# Designing a minibinder for a Legionella HIT family hydrolase

A glutamine projects from a helix of the target, a diadenosine tetraphosphate (Ap4A) hydrolase-like HIT family hydrolase from Legionella, and meets two helices of an 80-residue minibinder. The site also includes an aromatic patch and several loops.

Target sequence: MFCIDERIQSSCFTLGDWPLSRVLLKNEVQFPWLILVPRKDNIQEIHQLDKDERIQLMEEINQLSRLMTDYFKPDKLNVGALGNIVSQLHVHVVARSTTDCLWPQGIWQPALKTIPYDEEQLSVFIPKLSGLISNAGAVWR

Starting binder: SRTRRVQRRLFRLAERFAAKHDPDDAARTLAALNSFYFQHRAGRPVRASEAAVRRRLRSIYSPAELDEMLREAKRIVGIR

The two are predicted to dock like this:
Amino acid sequence: MFCIDERIQSSCFTLGDWPLSRVLLKNEVQFPWLILVPRKDNIQEIHQLDKDERIQLMEEINQLSRLMTDYFKPDKLNVGALGNIVSQLHVHVVARSTTDCLWPQGIWQPALKTIPYDEEQLSVFIPKLSGLISNAGAVWR
Amino acid sequence: SRTRRVQRRLFRLAERFAAKHDPDDAARTLAALNSFYFQHRAGRPVRASEAAVRRRLRSIYSPAELDEMLREAKRIVGIR
Repeated sequence: MFCIDERIQSSCFTLGDWPLSRVLLKNEVQFPWLILVPRKDNIQEIHQLDKDERIQLMEEINQLSRLMTDYFKPDKLNVGALGNIVSQLHVHVVARSTTDCLWPQGIWQPALKTIPYDEEQLSVFIPKLSGLISNAGAVWR
Repeated sequence: SRTRRVQRRLFRLAERFAAKHDPDDAARTLAALNSFYFQHRAGRPVRASEAAVRRRLRSIYSPAELDEMLREAKRIVGIR
């Protein structure tokens, strides 16, 4: 049975499911930060997905990138998967600005202290993003 | 905490401006204001952070609306 690692569940909010991946928002207000988790048991690396799943993952990364670019108007997206702490495969797509607190460094910095969203902000942000994720998933229905 | 208080005030500011056009834009507005606050806390130049807000929101709000929004956002985050 597919299950998301507790450390992802506790630090993120579920926005919805696409054909392969669960889409989540990381609870980090400093950067719009979404995560794709392929709903496959015992997958730690992209190469462990079969060919059709790898193609689908790339299409979901592409669709998420388009959505985030249109909605957040970032200067760049950072796309990556490391897995050194949580080994379950999860792909980060992070909206970056030339003025954000880490620019031009990558998003994975030891000194970055997580700052969570306020609960009132989440009451608007999560429903809106969930709607955008659902609408963007229409391309596969 | 002070961070949460600022976040709540920025939320109310975003909702007020979005309500003049499309309330569904409150989330996009809020994302830009959150970025403005935390860029200020990180010591980024205010003018650059303001320009980023204007670039992100100019499809929604007029220049006059953005002037007012940024004036209020600066007061909320503690910029003169």

All structures and binding effects here are computed, and only experiments could confirm them. Each variant mutates the incumbent, the best binder so far, and is compared with it.

## Polar edges and the aromatic patch

Q: What's the binding verdict on A52D?

A: Favorable: stronger predicted binding. Ala52, on binder helix 3, only grazes target Thr99, whereas aspartate hydrogen-bonds to target Ser97. That bond seems to outweigh the nearby negative charge of target Asp75. The mutation is carried forward.

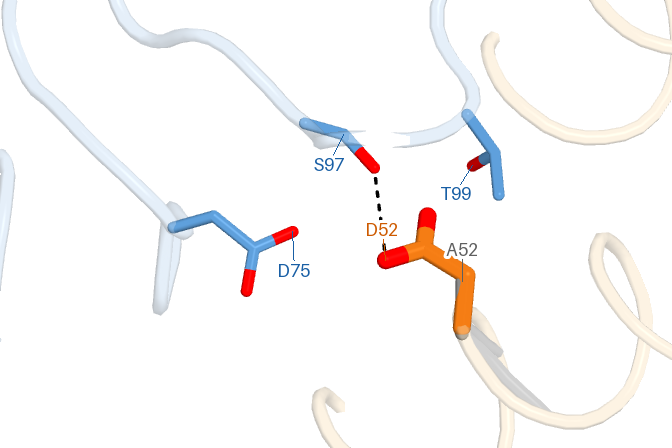
A52D beside target Asp75, Ser97 and Thr99, with the old side chain gray, the new one orange and target residues blue. Here and below, any dashes link polar atoms that lie close in one sampled model; the text counts only contacts that most of the models share.

Q: True or false: the F11L+F17M variant would outperform the incumbent in binding the target.

A: True, it is predicted to, and both mutations are kept. On binder helix 1, Leu11 rests against target Glu120, Gln121 and Val124, as phenylalanine did, while position 17 makes no lasting contact either way. Binder Asp24 gains contact with target Lys128, but neither mutation can be credited alone.

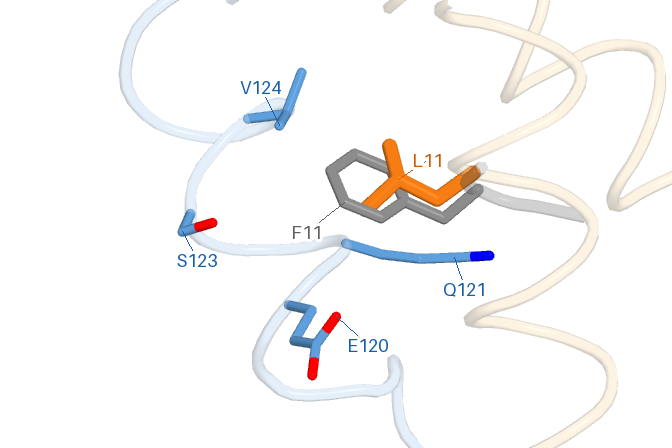
F11L beside target Glu120, Gln121, Ser123 and Val124.

Q: True or false: compared with the incumbent, A27D+R55K changes binding very little.

A: False; modelled binding deteriorates sharply. Ala27, on binder helix 2, lies against target Phe125 and Lys128, and aspartate adds a hydrogen bond to target Tyr71. Binder Lys55 keeps arginine's links to the target's Lys73 backbone and Asp75. Burying a charge among aromatic rings may be costly, though the pair obscures the cause.

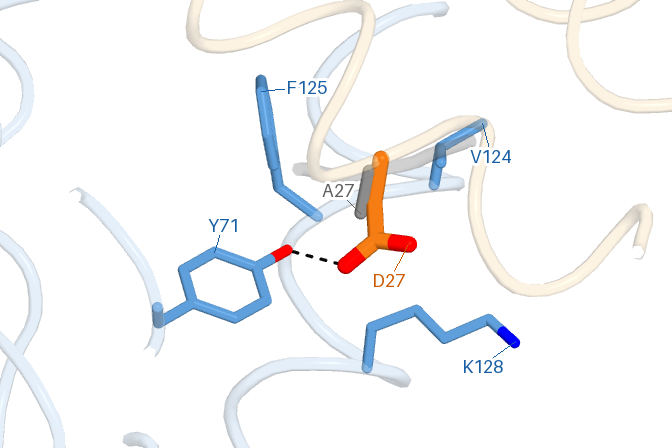
A27D beside target Tyr71, Val124, Phe125 and Lys128.

Q: What's the binding verdict on R28I?

A: Indifferent: no real change is predicted, so the incumbent stays. This helix 2 position hydrogen-bonds to target Tyr71 through its own backbone, which isoleucine can do too. Added packing against target Phe72 brings no evident benefit.

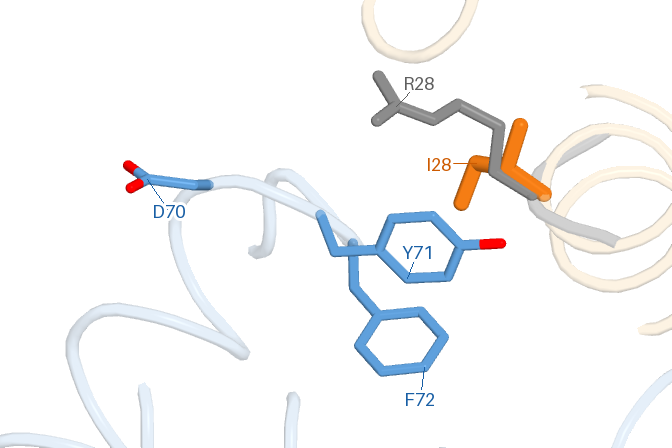
R28I beside target Asp70, Tyr71 and Phe72.

## Around the target's loops

Q: True or false: A48G would outperform the incumbent.

A: False, the two are expected to tie. Alanine and glycine at this helix 3 position both merely brush target Thr99, so the methyl group probably contributes little.

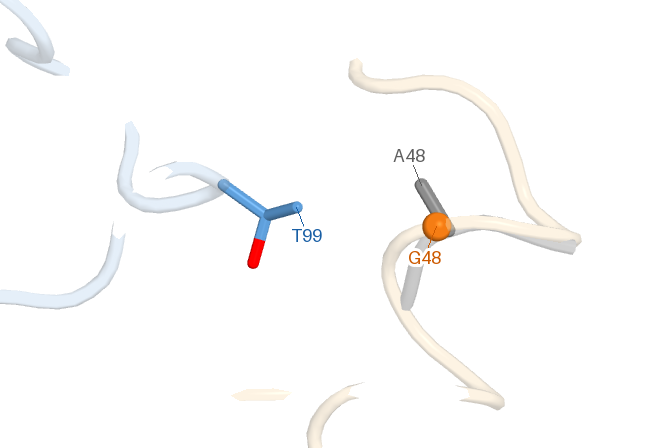
A48G beside target Thr99.

Q: True or false: R41E+Y61F changes binding very little.

A: True, as computed. Binder Arg41, on helix 2, only skims target Ile115, and glutamate finds no regular partner. Binder loop position 61 has none with either ring, which may explain the tolerance.

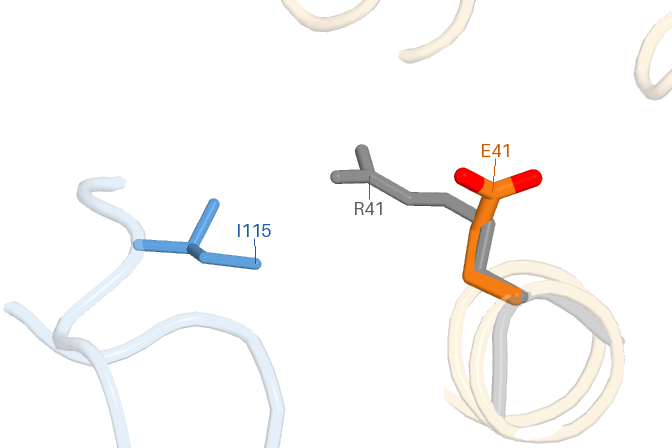
R41E beside target Ile115.

Q: What's the binding verdict on A42E+R55K?

A: Unfavorable: weaker predicted binding. Glu42, on binder helix 2, touches target Cys101 as alanine did, and binder Lys55 again preserves arginine's partners. The contacts do not explain the loss. Both variants containing R55K fall behind, but it is never tested alone.

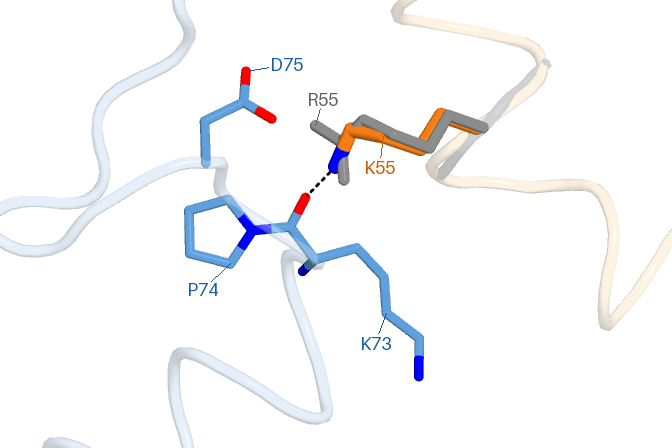
R55K beside target Lys73, Pro74 and Asp75.

Q: True or false: A27K+R44E would bind better than the incumbent.

A: False, it is predicted to do far worse, and the binder cannot be placed reliably. In the incumbent, the binder's loop residue Arg44 hydrogen-bonds to the backbone of target Thr99, Asp100 and Trp103. Glutamate cannot donate such bonds, and lysine may crowd the space binder Ala27 occupies. Either or both could be responsible.

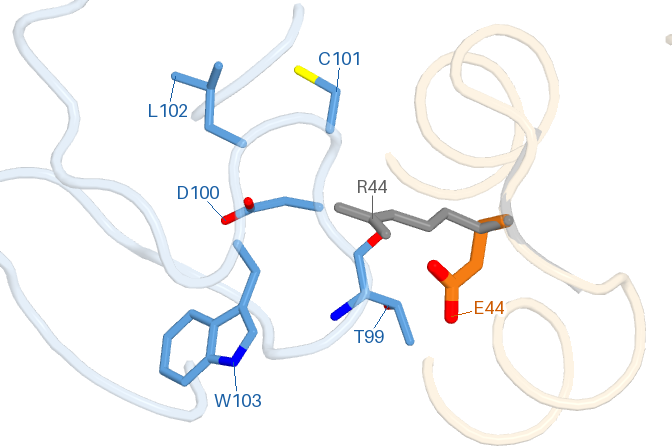
R44E, with the variant laid onto the earlier design's pose, beside target Thr99, Asp100, Cys101 and Trp103.

## The target's helices and the rim

Q: True or false: A27F makes little difference to binding.

A: False; predicted binding deteriorates. The ring keeps alanine's partners and also reaches target Tyr71, Phe72, Leu129 and Leu132. However, binder Arg28 loses its backbone bond to target Tyr71, and binder Asp24 its packing against target Lys128. The bulk plausibly nudges helix 2 out of position.

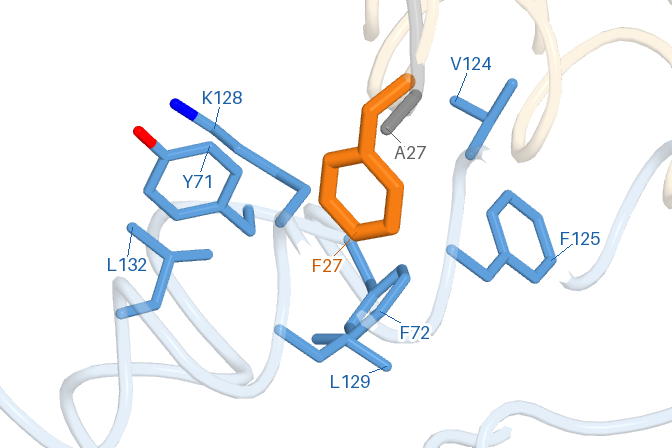
A27F among target Tyr71, Phe72, Phe125, Lys128, Leu129 and Leu132.

Q: What's the binding verdict on D52E?

A: Indifferent: computed binding is about the same. The longer acid retains the bond to target Ser97 and adds one to Thr99, while binder Arg55 loses its salt bridge to target Asp75. Gain and loss may cancel, and aspartate stays.

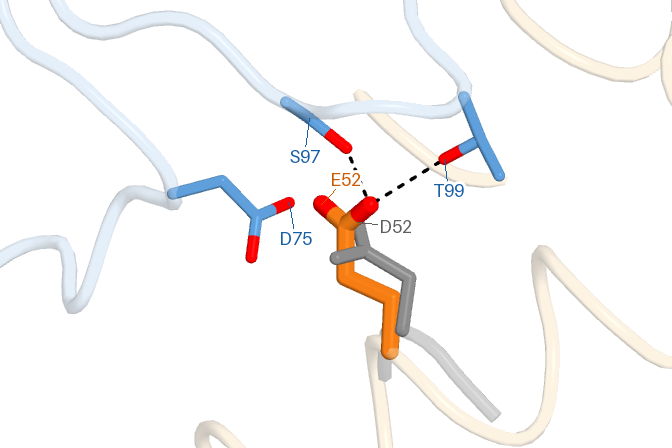
D52E beside target Asp75, Ser97 and Thr99.

Q: True or false: Q7H+A42L would outperform the incumbent.

A: False, it is expected to underperform by a wide margin. Gln7, on binder helix 1, hydrogen-bonds to the backbone of target Pro116 and Asp118; histidine loses those bonds and the packing against target Tyr117. Binder Leu42 still touches target Cys101. The missing bonds are a likely cause, although a larger residue at 42 may contribute.

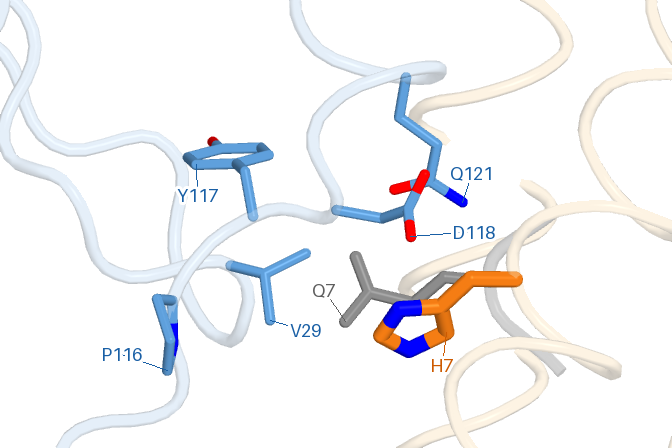
Q7H beside target Pro116, Tyr117, Asp118 and Gln121.

Q: True or false: L11A changes binding very little.

A: True, by prediction. Alanine holds on to target Glu120 and Gln121 but no longer reaches Val124. Binder Glu15 picks up that contact, perhaps compensating. Leucine is retained.

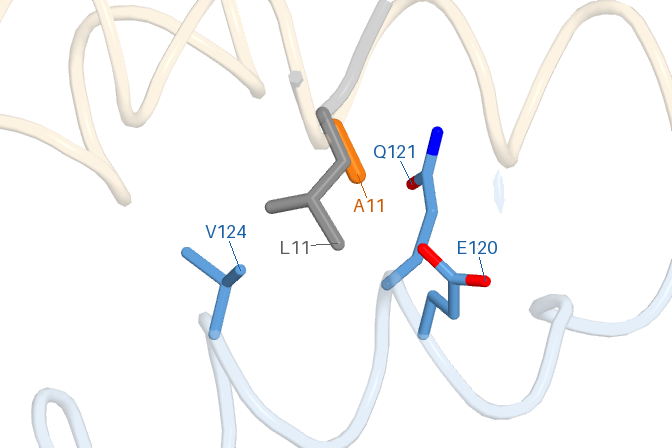
L11A beside target Glu120, Gln121 and Val124.

Q: What's the binding verdict on K20R+S49A?

A: Indifferent: no real change in modelled binding. Neither position 20 on binder helix 1 nor position 49 on helix 3 consistently engages the target, before or after mutation.

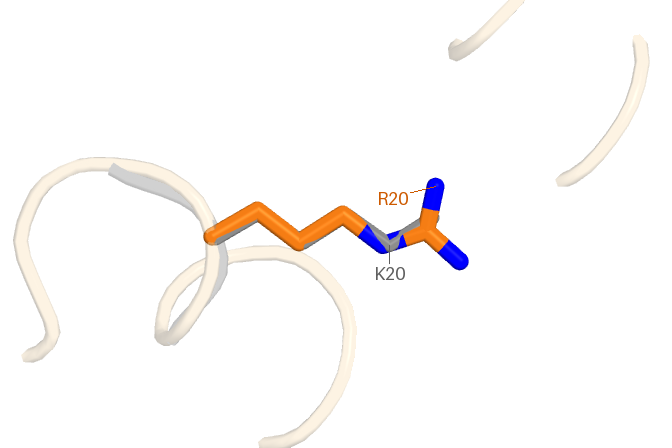
K20R, with no target residue close enough to be drawn.

## The contact face of binder helix 2

Q: True or false: N34F would outperform the incumbent.

A: False, its predicted binding is weaker. Binder Asn34 lies against target Val29 and hydrogen-bonds to Gln121. Phenylalanine touches both but cannot make that bond. Binder Gln7 gains a bond to target Gln121 while losing those to the Pro116 and Asp118 backbone, suggesting that the two binder amides work as a network.

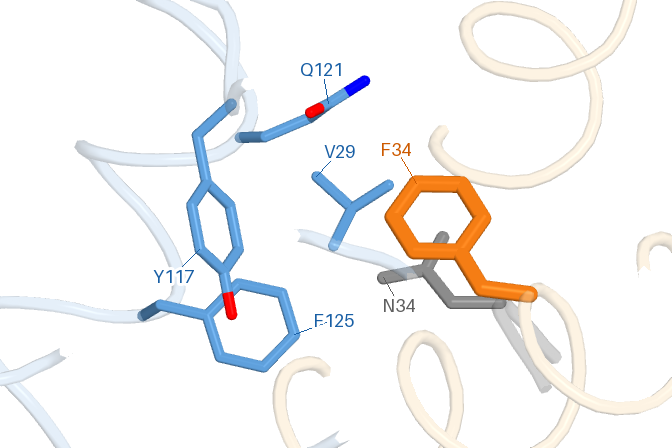
N34F beside target Val29, Tyr117, Gln121 and Phe125.

Q: True or false: R28Y leaves binding nearly unchanged.

A: False; computed binding declines. Tyrosine preserves the contacts with target Tyr71 and adds a hydrogen bond to target Lys73. Yet binder Ala27, Asp52 and Arg55 lose their links to target Phe125, Ser97 and Asp75, respectively. Since isoleucine is tolerated here, these wider shifts are a likelier cause than the loss of arginine's charge.

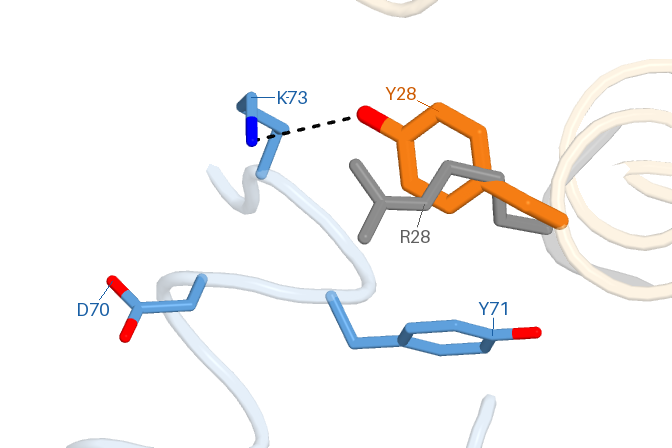
R28Y beside target Asp70, Tyr71 and Lys73.

Q: What's the binding verdict on N34S?

A: Unfavorable: binding is expected to weaken. Serine hardly reaches target Val29 and Gln121, and binder Gln7 again bonds to Gln121 while releasing the target's Asp118 backbone. Together with N34F, this suggests that position 34 needs both reach and hydrogen bonding.

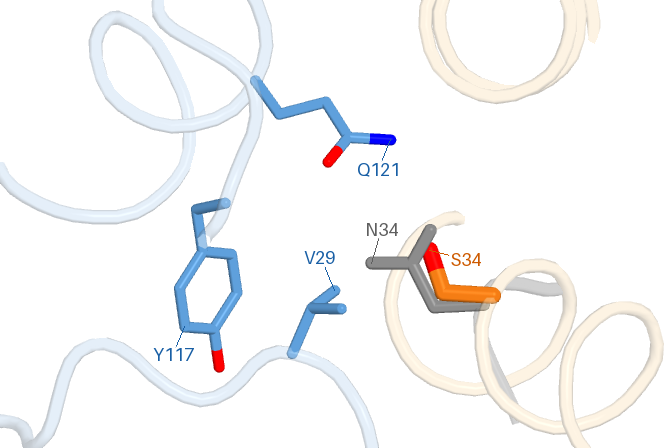
N34S beside target Val29, Tyr117 and Gln121.

## The whole interface

The best design overall is A52D+F11L+F17M. It is predicted to bind far better than the start, with a confidently modelled interface.

Final binder: SRTRRVQRRLLRLAERMAAKHDPDDAARTLAALNSFYFQHRAGRPVRASEADVRRRLRSIYSPAELDEMLREAKRIVGIR

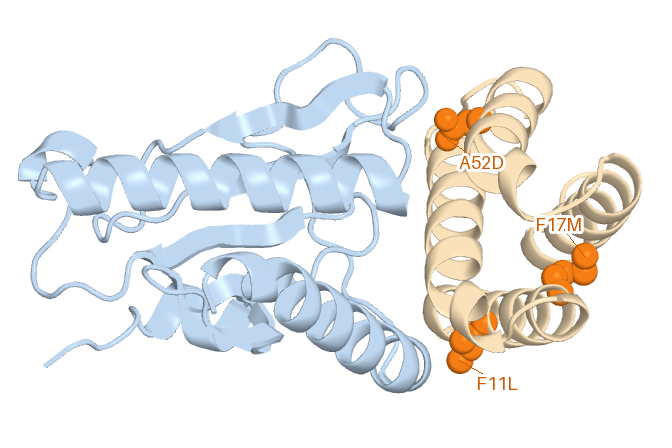
The final complex, with the target pale blue, the binder pale orange and side chains that differ from the start as orange spheres.

The predictions favor amides at binder Gln7 and Asn34, which engage target Gln121 and the nearby backbone. They also favor an acid at binder position 52 that reaches target Ser97. Binder Arg44 grips the backbone of the target's Thr99 loop and appears worth keeping, though it is never mutated alone.

Packing comes from small binder residues, Ala27 and Ala31, against the aromatic patch, and from binder Phe38 against target Val29, Gln30 and Ile115; positions 31 and 38 are untested. Binder position 11 accepts leucine or alanine, and 28 accepts arginine or isoleucine.

The predictions argue against phenylalanine at binder position 27, tyrosine at 28, and phenylalanine or serine at 34. Paired mutations also cast suspicion on charge at 27, histidine at 7, larger residues at 42 and lysine at 55. Above all, they favor side chains that fit without disturbing their neighbors' hydrogen bonds.